Mutational analysis of a minibinder against an anti-anti-sigma factor

The binder covered a largely hydrophobic patch on an anti-anti-sigma factor from Streptosporangiales, formed by a helix and its flanking loops and edged with polar side chains.

Target sequence, possibly one domain of the protein: MTLLSIAIHPFHGFCLVRLAGDLAGDTREPWARTVDGDLLGSGRSRIVVDAARLGFCDLSGLRALMASQRRAEGMGGALRLIGVQGALARLIVVAQVVDQFPPYSGLAHASSWPRPP

Starting sequence of the 91-residue binder: SDTLPEFVKKSQKLIQSLKNSIVAAYDSGKGHLSLKTSKKFLKKFKKYIKKAKARKDKKTAAGKDILKKLKAAYEYVLILYKEEKKAEANA

A model of the two together, with the target as the first chain:
């Protein structure tokens, strides 16, 4: 059994990705297949990740988030985190990337994109 | 009073000390910052954010960047503090 559950909820103008379990080296493939493949590969570059039920994350998992964020930004979108807590919160501070993953207070805050010109 | 580079350096050292405290808590087997330590960081970050907002150079690229970093670090300390406070209330 995979230790990572990924649920996709398409909304108008963005996709919500809800995580549960572990985001780590051995769960990197389900992440890449879903987010890099299905979402980014279909052109959906405005992504909100809900990590409230994420129990564990290691450096490999954080690197996966950063790589997907970089790709989303390259497509004109963003990858934003809500519900950051526990291991992921500590890892973001220890890796010194708080400015790349500012914590959003909730879905409404994280899904507020400026209108295009 | 500090130049902007001096303020940035002090602010980065504060963020580094937060990292070092989290690492030390992990190494000692506690796994979490204490409420006392977390409260100290909340106070320090609040003070630094206030200073950053009051600076004449706050709207420069570097001034905006360090304020963003300080605010993000403050919010992460707040997350960790609330978790520890909840854990103590349930103990």
């Amino acid at each position: 059994m995979t230790l990572l559950s990924i649920a996709i909820h398409p909304f108008h103008g963005f996709c919500l990705v809800r995580l549960a379990g572990d985001l780590a080296g051995d769960t990197r493939e389900p992440w890449a297949r879903t987010v890099d493949g299905d979402l980014l590969g279909s052109g959906r570059s405005r992504i909100v990740v809900d990590a409230a039920r994420l129990g564990f994350c290691d450096l490999s998992g954080l690197r996966a988030l950063m790589a997907s964020q970089r790709r989303a930004e390259g497509m004109g979108g963003a990858l934003r985190l809500i519900g950051v807590q526990g291991a992921l919160a500590r890892l973001i501070v220890v890796a010194q990337v708080v400015d790349q993953f500012p914590p959003y207070s909730g879905l409404a805050h994280a899904s507020s994109w400026p209108r295009p010109p | 009073s500090d130049t902007l580079p001096e303020f940035v350096k002090k602010s980065q050292k504060l963020i580094q000390s937060l990292k070092n405290s989290i690492v030390a808590a992990y190494d000692s087997g506690k796994g979490h910052l204490s409420l006392k330590t977390s409260k100290k960081f909340l106070k320090k970050f609040k003070k630094y954010i206030k200073k950053a907002k009051a600076r004449k150079d706050k709207k420069t690229a570097a001034g905006k960047d360090i304020l963003k970093k300080l605010k993000a670090a403050y919010e992460y300390v707040l997350i960790l503090y609330k978790e520890e406070k909840k854990a103590e209330a349930n103990a």

The target helix contributed Ala89, Arg90, Ile92, Val93 and Val94, while the loops supplied Val84 to Gly86 and residues from Gln96 to Pro103. The binder faced them with helices 1 and 3. All structures and binding outcomes below came from computation, not from experiment. Each mutant was made from and compared with the template, the best design up to that point. Mutations always refer to the binder.

1. I22V shortened Ile22 in helix 1, which lay against target Arg90, Val93 and Val94. It was predicted to strengthen binding and entered the template. Val22 kept the valine contacts, although both it and binder Leu80 lost contact with Arg90. The smaller branched side chain may have fitted more comfortably, but the contacts alone did not explain the gain.

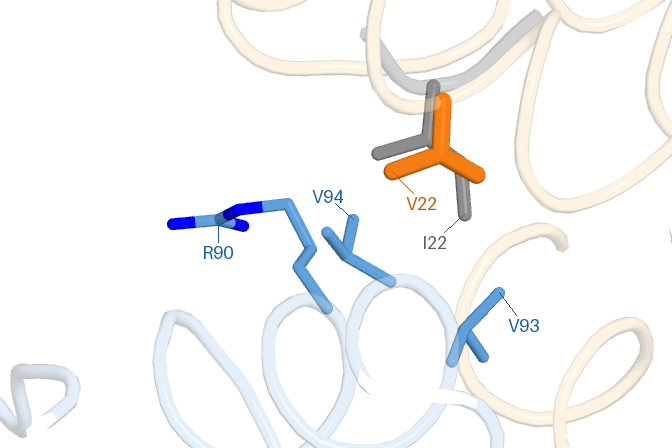
I22V beside target Arg90, Val93 and Val94, with the old side chain in gray, the new one in orange and target residues in blue. Throughout, dashed lines are the polar contacts of just the one model drawn; some don't hold up in repeat predictions, and the text doesn't count them.

2. Y76R replaced Tyr76 in helix 3, which nestled among target Val84, Ala89, Ile92, Val93, Val98 and Pro103 and hydrogen-bonded to the Phe101 backbone. The mutation was predicted to destabilize the complex severely and was discarded. No reliable binding arrangement emerged, probably because a flexible, charged side chain was a poor substitute for a ring in this nonpolar pocket.

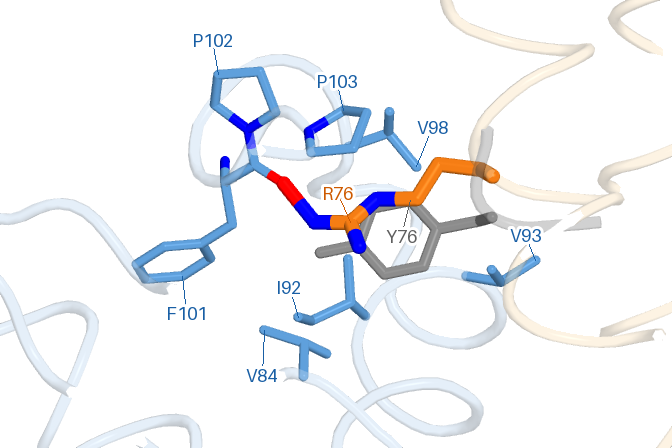
Y76R among target Val84, Ile92, Val93, Val98 and Phe101 to Pro103.

3. Q16T altered Gln16 in helix 1, which only grazed target Gln96. The change was predicted to be neutral, and the template stood. Thr16 formed a hydrogen bond to Gln96, but such a bond at the interface edge may merely replace one made with water.

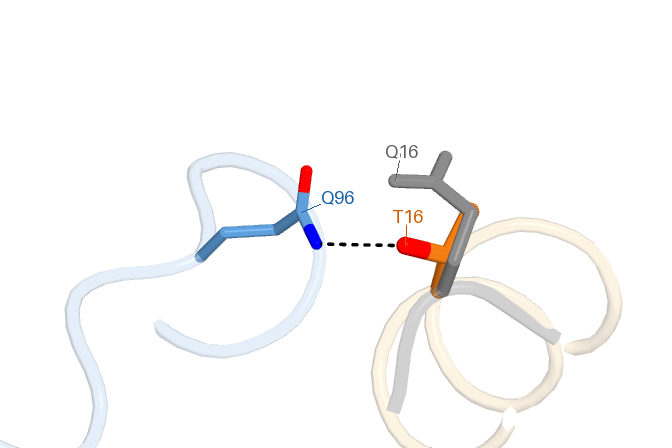
Q16T next to target Gln96.

4. Y76W put a larger ring in place of Tyr76, which occupied the target's nonpolar pocket and bonded to the Phe101 backbone. This was predicted to be highly damaging and was not kept. The binder could not be placed with confidence. Aromatic character was evidently insufficient, perhaps because tryptophan is wider and lacks the hydroxyl.

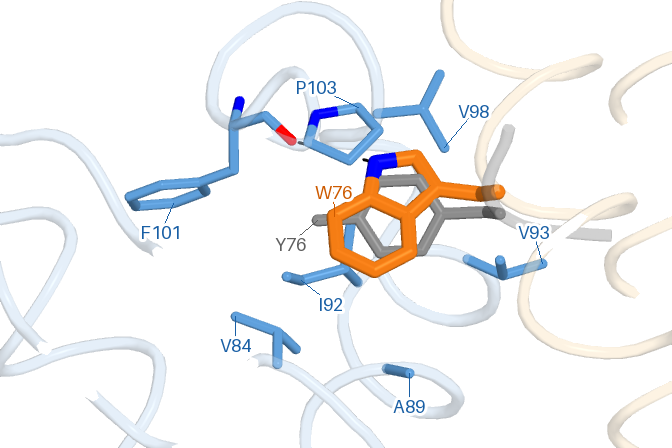
Y76W with surrounding target residues, including Ile92, Val93, Val98 and Phe101.

5. K19N exchanged Lys19 in helix 1, which rested on target Val94 and Gln96, for a short amide. Binding was predicted to weaken sharply, so lysine stayed. The mutant's position on the target was uncertain. Lysine's long, flexible hydrocarbon stem probably provided packing that asparagine could not.

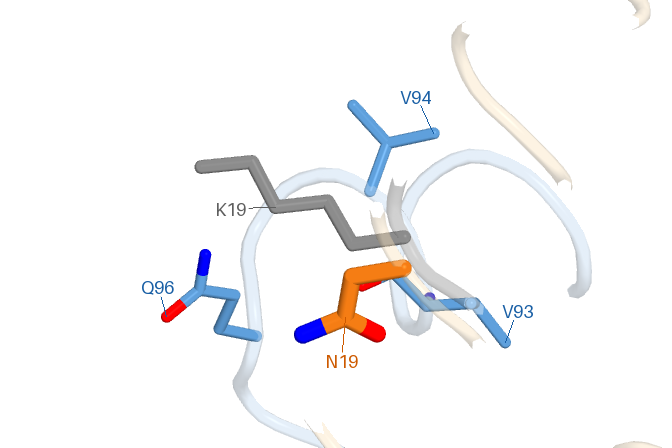
K19N near target Val93, Val94 and Gln96.

6. V22Y enlarged Val22, which contacted target Val93 and Val94. The mutant was rejected, as it was predicted to destabilize the complex greatly. Tyr22 retained only Val93, while binder Leu80 gained contacts with Ala89 and Arg90. This suggested that the ring was too bulky and shifted the binder.

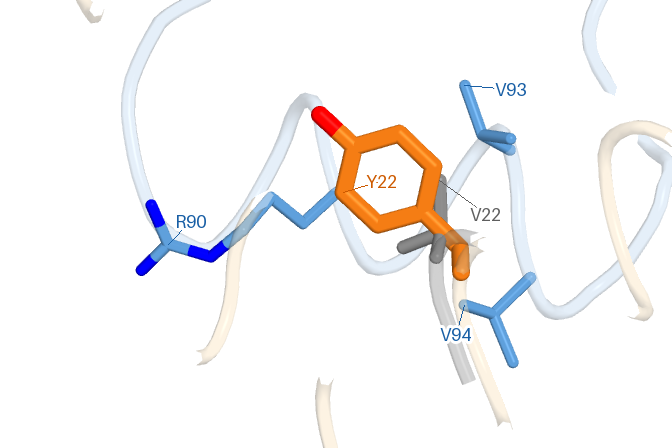
V22Y facing target Arg90, Val93 and Val94.

7. L80R placed a positive charge at Leu80 in helix 3, which lightly brushed target Ala89, Arg90 and Val93. It was predicted to be strongly deleterious and was dropped. No dependable model of the complex resulted. Arginine may have been repelled by Arg90 and poorly solvated beside the nonpolar residues.

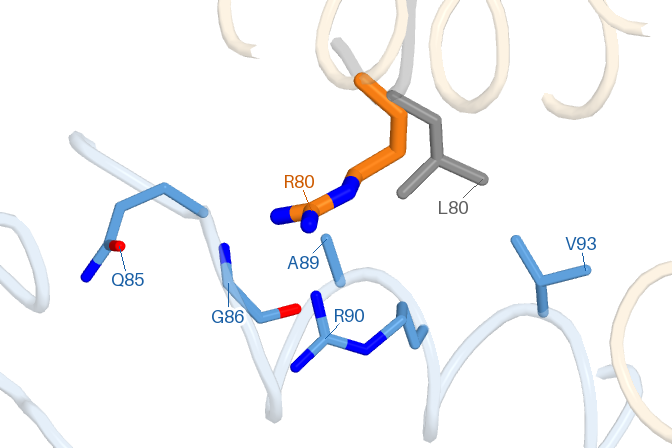
L80R laid onto the template's pose, with target Gln85, Gly86, Ala89, Arg90 and Val93.

8. Y26M replaced Tyr26 in helix 1, which had no persistent contact with the target. The mutation was predicted to be beneficial and was carried forward. Met26 lay against target Arg90, and binder Val22 regained its contact there. Flexible methionine plausibly followed the hydrocarbon stem of the arginine better than the rigid ring had.

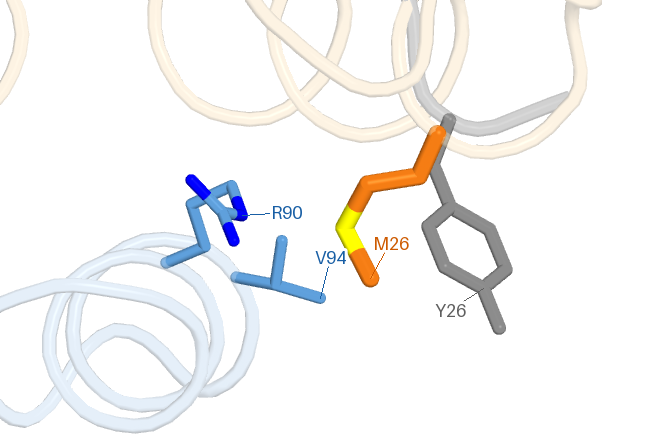
Y26M alongside target Arg90 and Val94.

9. Y48A removed the ring of Tyr48 in helix 2, which did not consistently touch the target. Predicted binding was essentially unchanged, and the mutation was not adopted. Ala48 likewise stayed clear of the target, consistent with a position outside the interface.

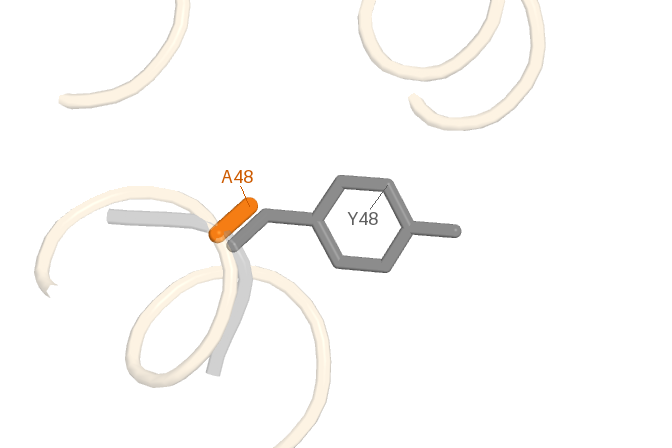
Y48A, with no target residue near enough to be drawn.

10. E75W substituted a large aromatic residue for Glu75 in helix 3, which leaned on target Pro103. It was predicted to weaken binding, and glutamate was retained. Trp75 reached both Pro103 and Ser105, so added contact did not account for the result. This peripheral site may have suited a well-hydrated side chain better.

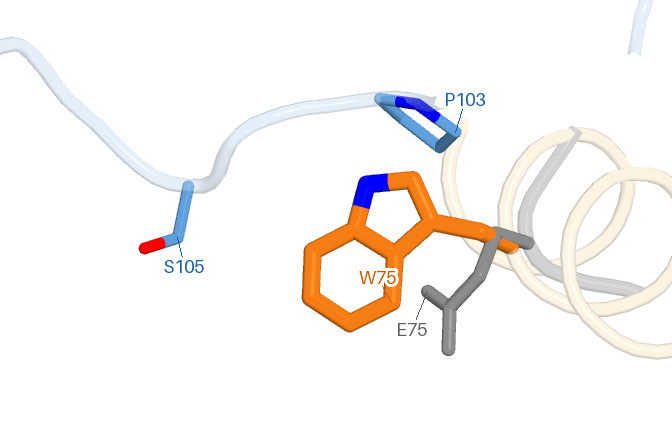
E75W beside target Pro103 and Ser105.

11. K19F introduced a ring at Lys19, whose side chain ran along target Val94 and Gln96. This was predicted to be very damaging and was set aside. Phe19 touched Val93, Gln96 and Val98 but not Val94. Binder Val22 and Met26 lost Arg90, and binder Gln16 lost a hydrogen bond that it made to Gln96 in this template. The rigid ring apparently displaced helix 1; as with asparagine, the reach and flexibility of lysine were missing.

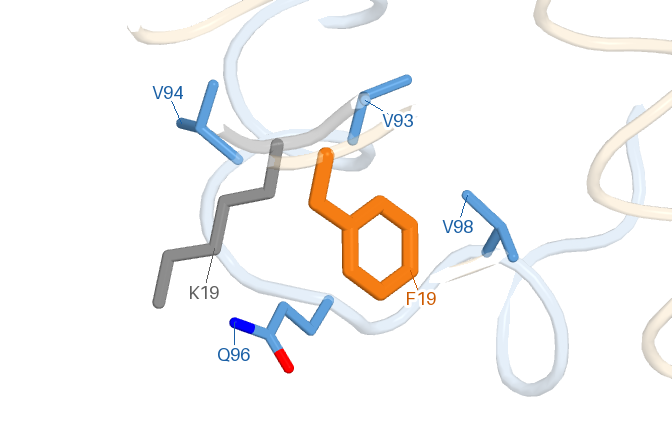
K19F among target Val93, Val94, Gln96 and Val98.

12. L18F and M26L together changed helix 1, where Leu18 contacted target Val93 and Met26 contacted Arg90. The pair was predicted to be tolerated, without benefit, and the template was unchanged. Phe18 kept Val93, Leu26 only skimmed Arg90 and Val94, and binder Glu83 lost target Gln85. The mutations could have been individually neutral or could have offset each other.

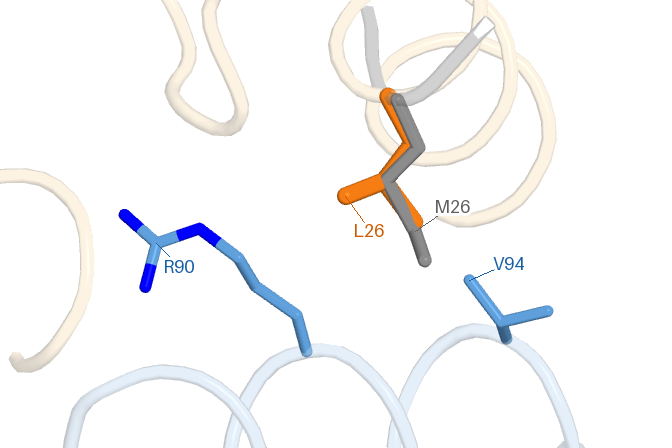
M26L near target Arg90 and Val94.

13. Y76L put an aliphatic side chain at Tyr76, which spanned the target pocket from Val84 to Pro103 and bonded to the Phe101 backbone. A large loss of binding was predicted, and tyrosine remained. The mutant settled into no trustworthy orientation. With the arginine and tryptophan results, this implied that the pocket required tyrosine's shape, its hydroxyl or both.

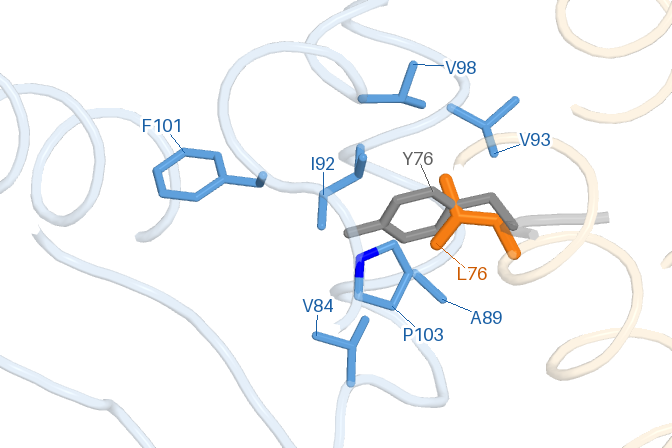
Y76L with nearby target residues, including Val84, Ile92, Val98 and Phe101.

14. A72Y enlarged Ala72 in helix 3, which sat against target Val98. The effect was predicted to be neutral, so alanine was kept. Tyr72 extended to Asp99, Pro102 and Pro103 while retaining Val98, but binder Ile79 lost Pro103. The gains and the loss may have cancelled.

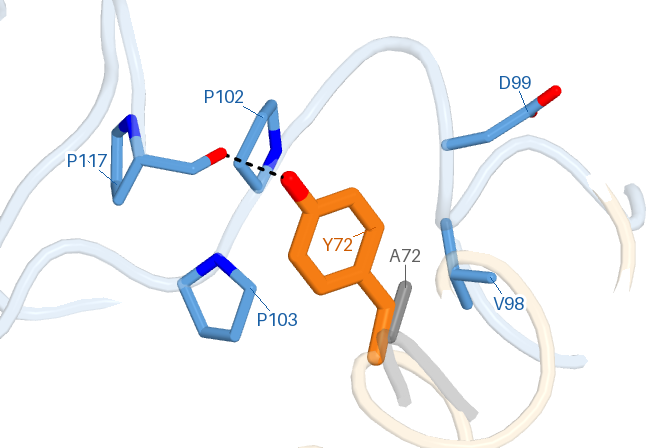
A72Y with target Val98, Asp99, Pro102, Pro103 and Pro117.

15. H32L changed His32, a loop residue in marginal contact with target Arg90. It was predicted to stabilize the complex and joined the template. Leu32 remained just as marginal, while binder Met26 lost Arg90 and binder Glu83 lost Gln85. The contacts offered no explanation, though an effect on the loop's conformation was possible.

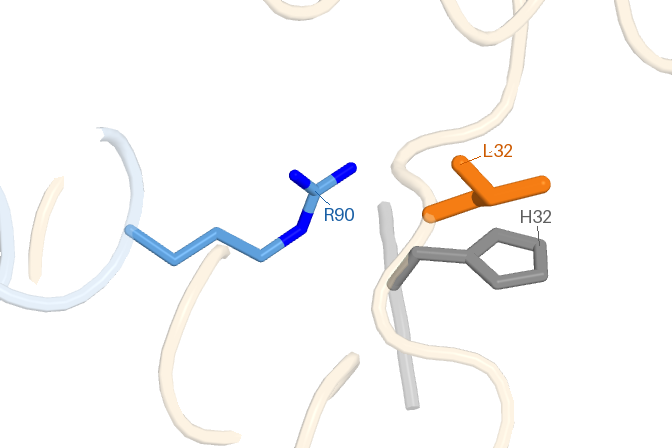
H32L near target Arg90.

16. D65A and L80F were combined in helix 3, where Asp65 lay near the similarly charged target Asp99 and Leu80 now rested on Arg90. The double mutant was predicted to be advantageous and became the template. Ala65 made no lasting target contact, Phe80 covered Ala89, Arg90 and Val93, and binder Gln16 lost its hydrogen bond to Gln96. Relief of repulsion and broader nonpolar packing were both plausible causes, but neither mutation was tested alone.

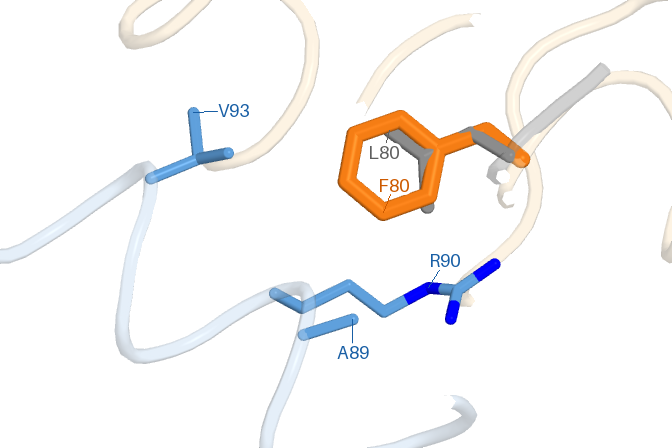
L80F against target Ala89, Arg90 and Val93.

17. S11G in helix 1 and E84K in helix 3 altered residues with no sustained target contact. Together they were predicted to leave binding about the same, and neither was retained. The new residues also failed to engage the target, which probably explained the lack of effect.

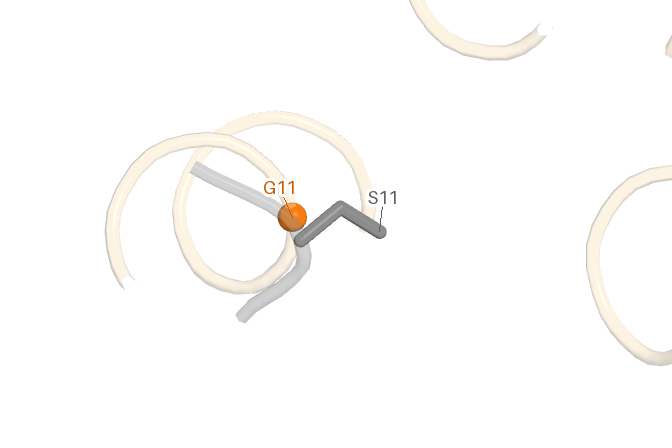
S11G, with no target residue within drawing range.

18. Y76R was made again in the updated template, where Tyr76 still filled the target pocket and bonded to the Phe101 backbone. It was again predicted to be severely deleterious and was rejected. The binding mode was unresolved, suggesting that the accumulated mutations could not compensate for losing this anchor.

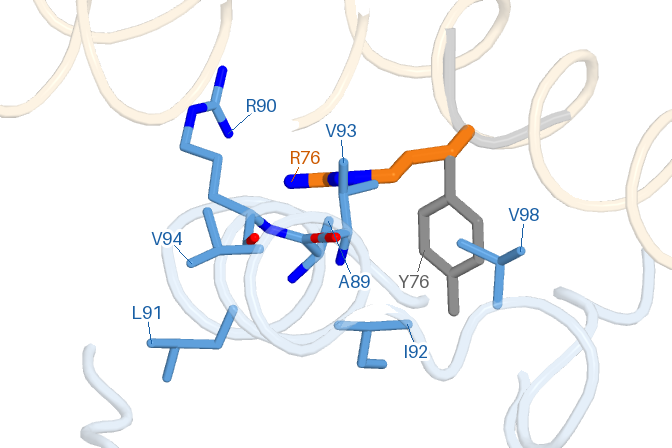
Y76R laid onto the template's pose, with target Ala89 to Val94 and Val98.

The best design was mutant 16, carrying I22V, Y26M, H32L, D65A and L80F. It was predicted to bind far more strongly than the starting design, with a confidently modelled interface.

Final sequence: SDTLPEFVKKSQKLIQSLKNSVVAAMDSGKGLLSLKTSKKFLKKFKKYIKKAKARKDKKTAAGKAILKKLKAAYEYVLIFYKEEKKAEANA

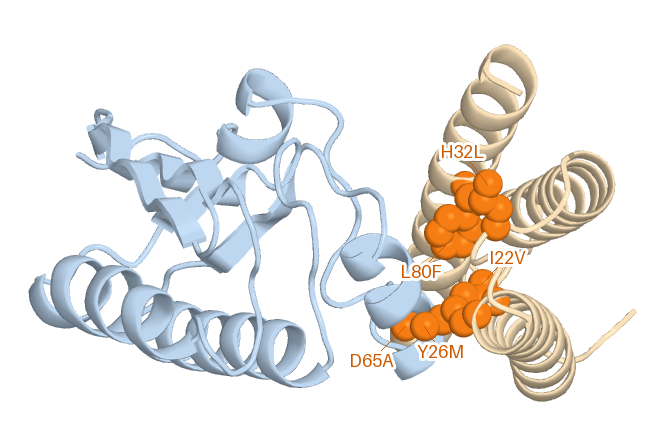
The final complex, with the target in pale blue, the binder in pale orange and side chains that differ from the start as orange spheres.

Overall, the predictions favored a binder anchored by Tyr76 in the target's nonpolar pocket, hydrogen-bonded to the Phe101 backbone. Against the target helix, they favored long, flexible Lys19, small, branched Val22 and nonpolar residues at positions 18, 23 and 80. Met26 and Leu32 were preferred near target Arg90, though neither packed steadily on it in the final model. Binder Ala72, Glu75 and Ile79 covered the loop bearing Val98, Pro102 and Pro103.

At the rim, the favored design had complementary charges: binder Lys69 formed a salt bridge with target Asp99, and binder Glu83 with Arg90. Glu83 also hydrogen-bonded to the target's Gly86 backbone, and the backbone of binder Gly31 to Arg90. Removing the acid at position 65 and placing phenylalanine at 80 were favored as a pair. The predictions argued against replacing Tyr76 or Lys19, against bulky rings at positions 22 and 75, and against arginine at position 80.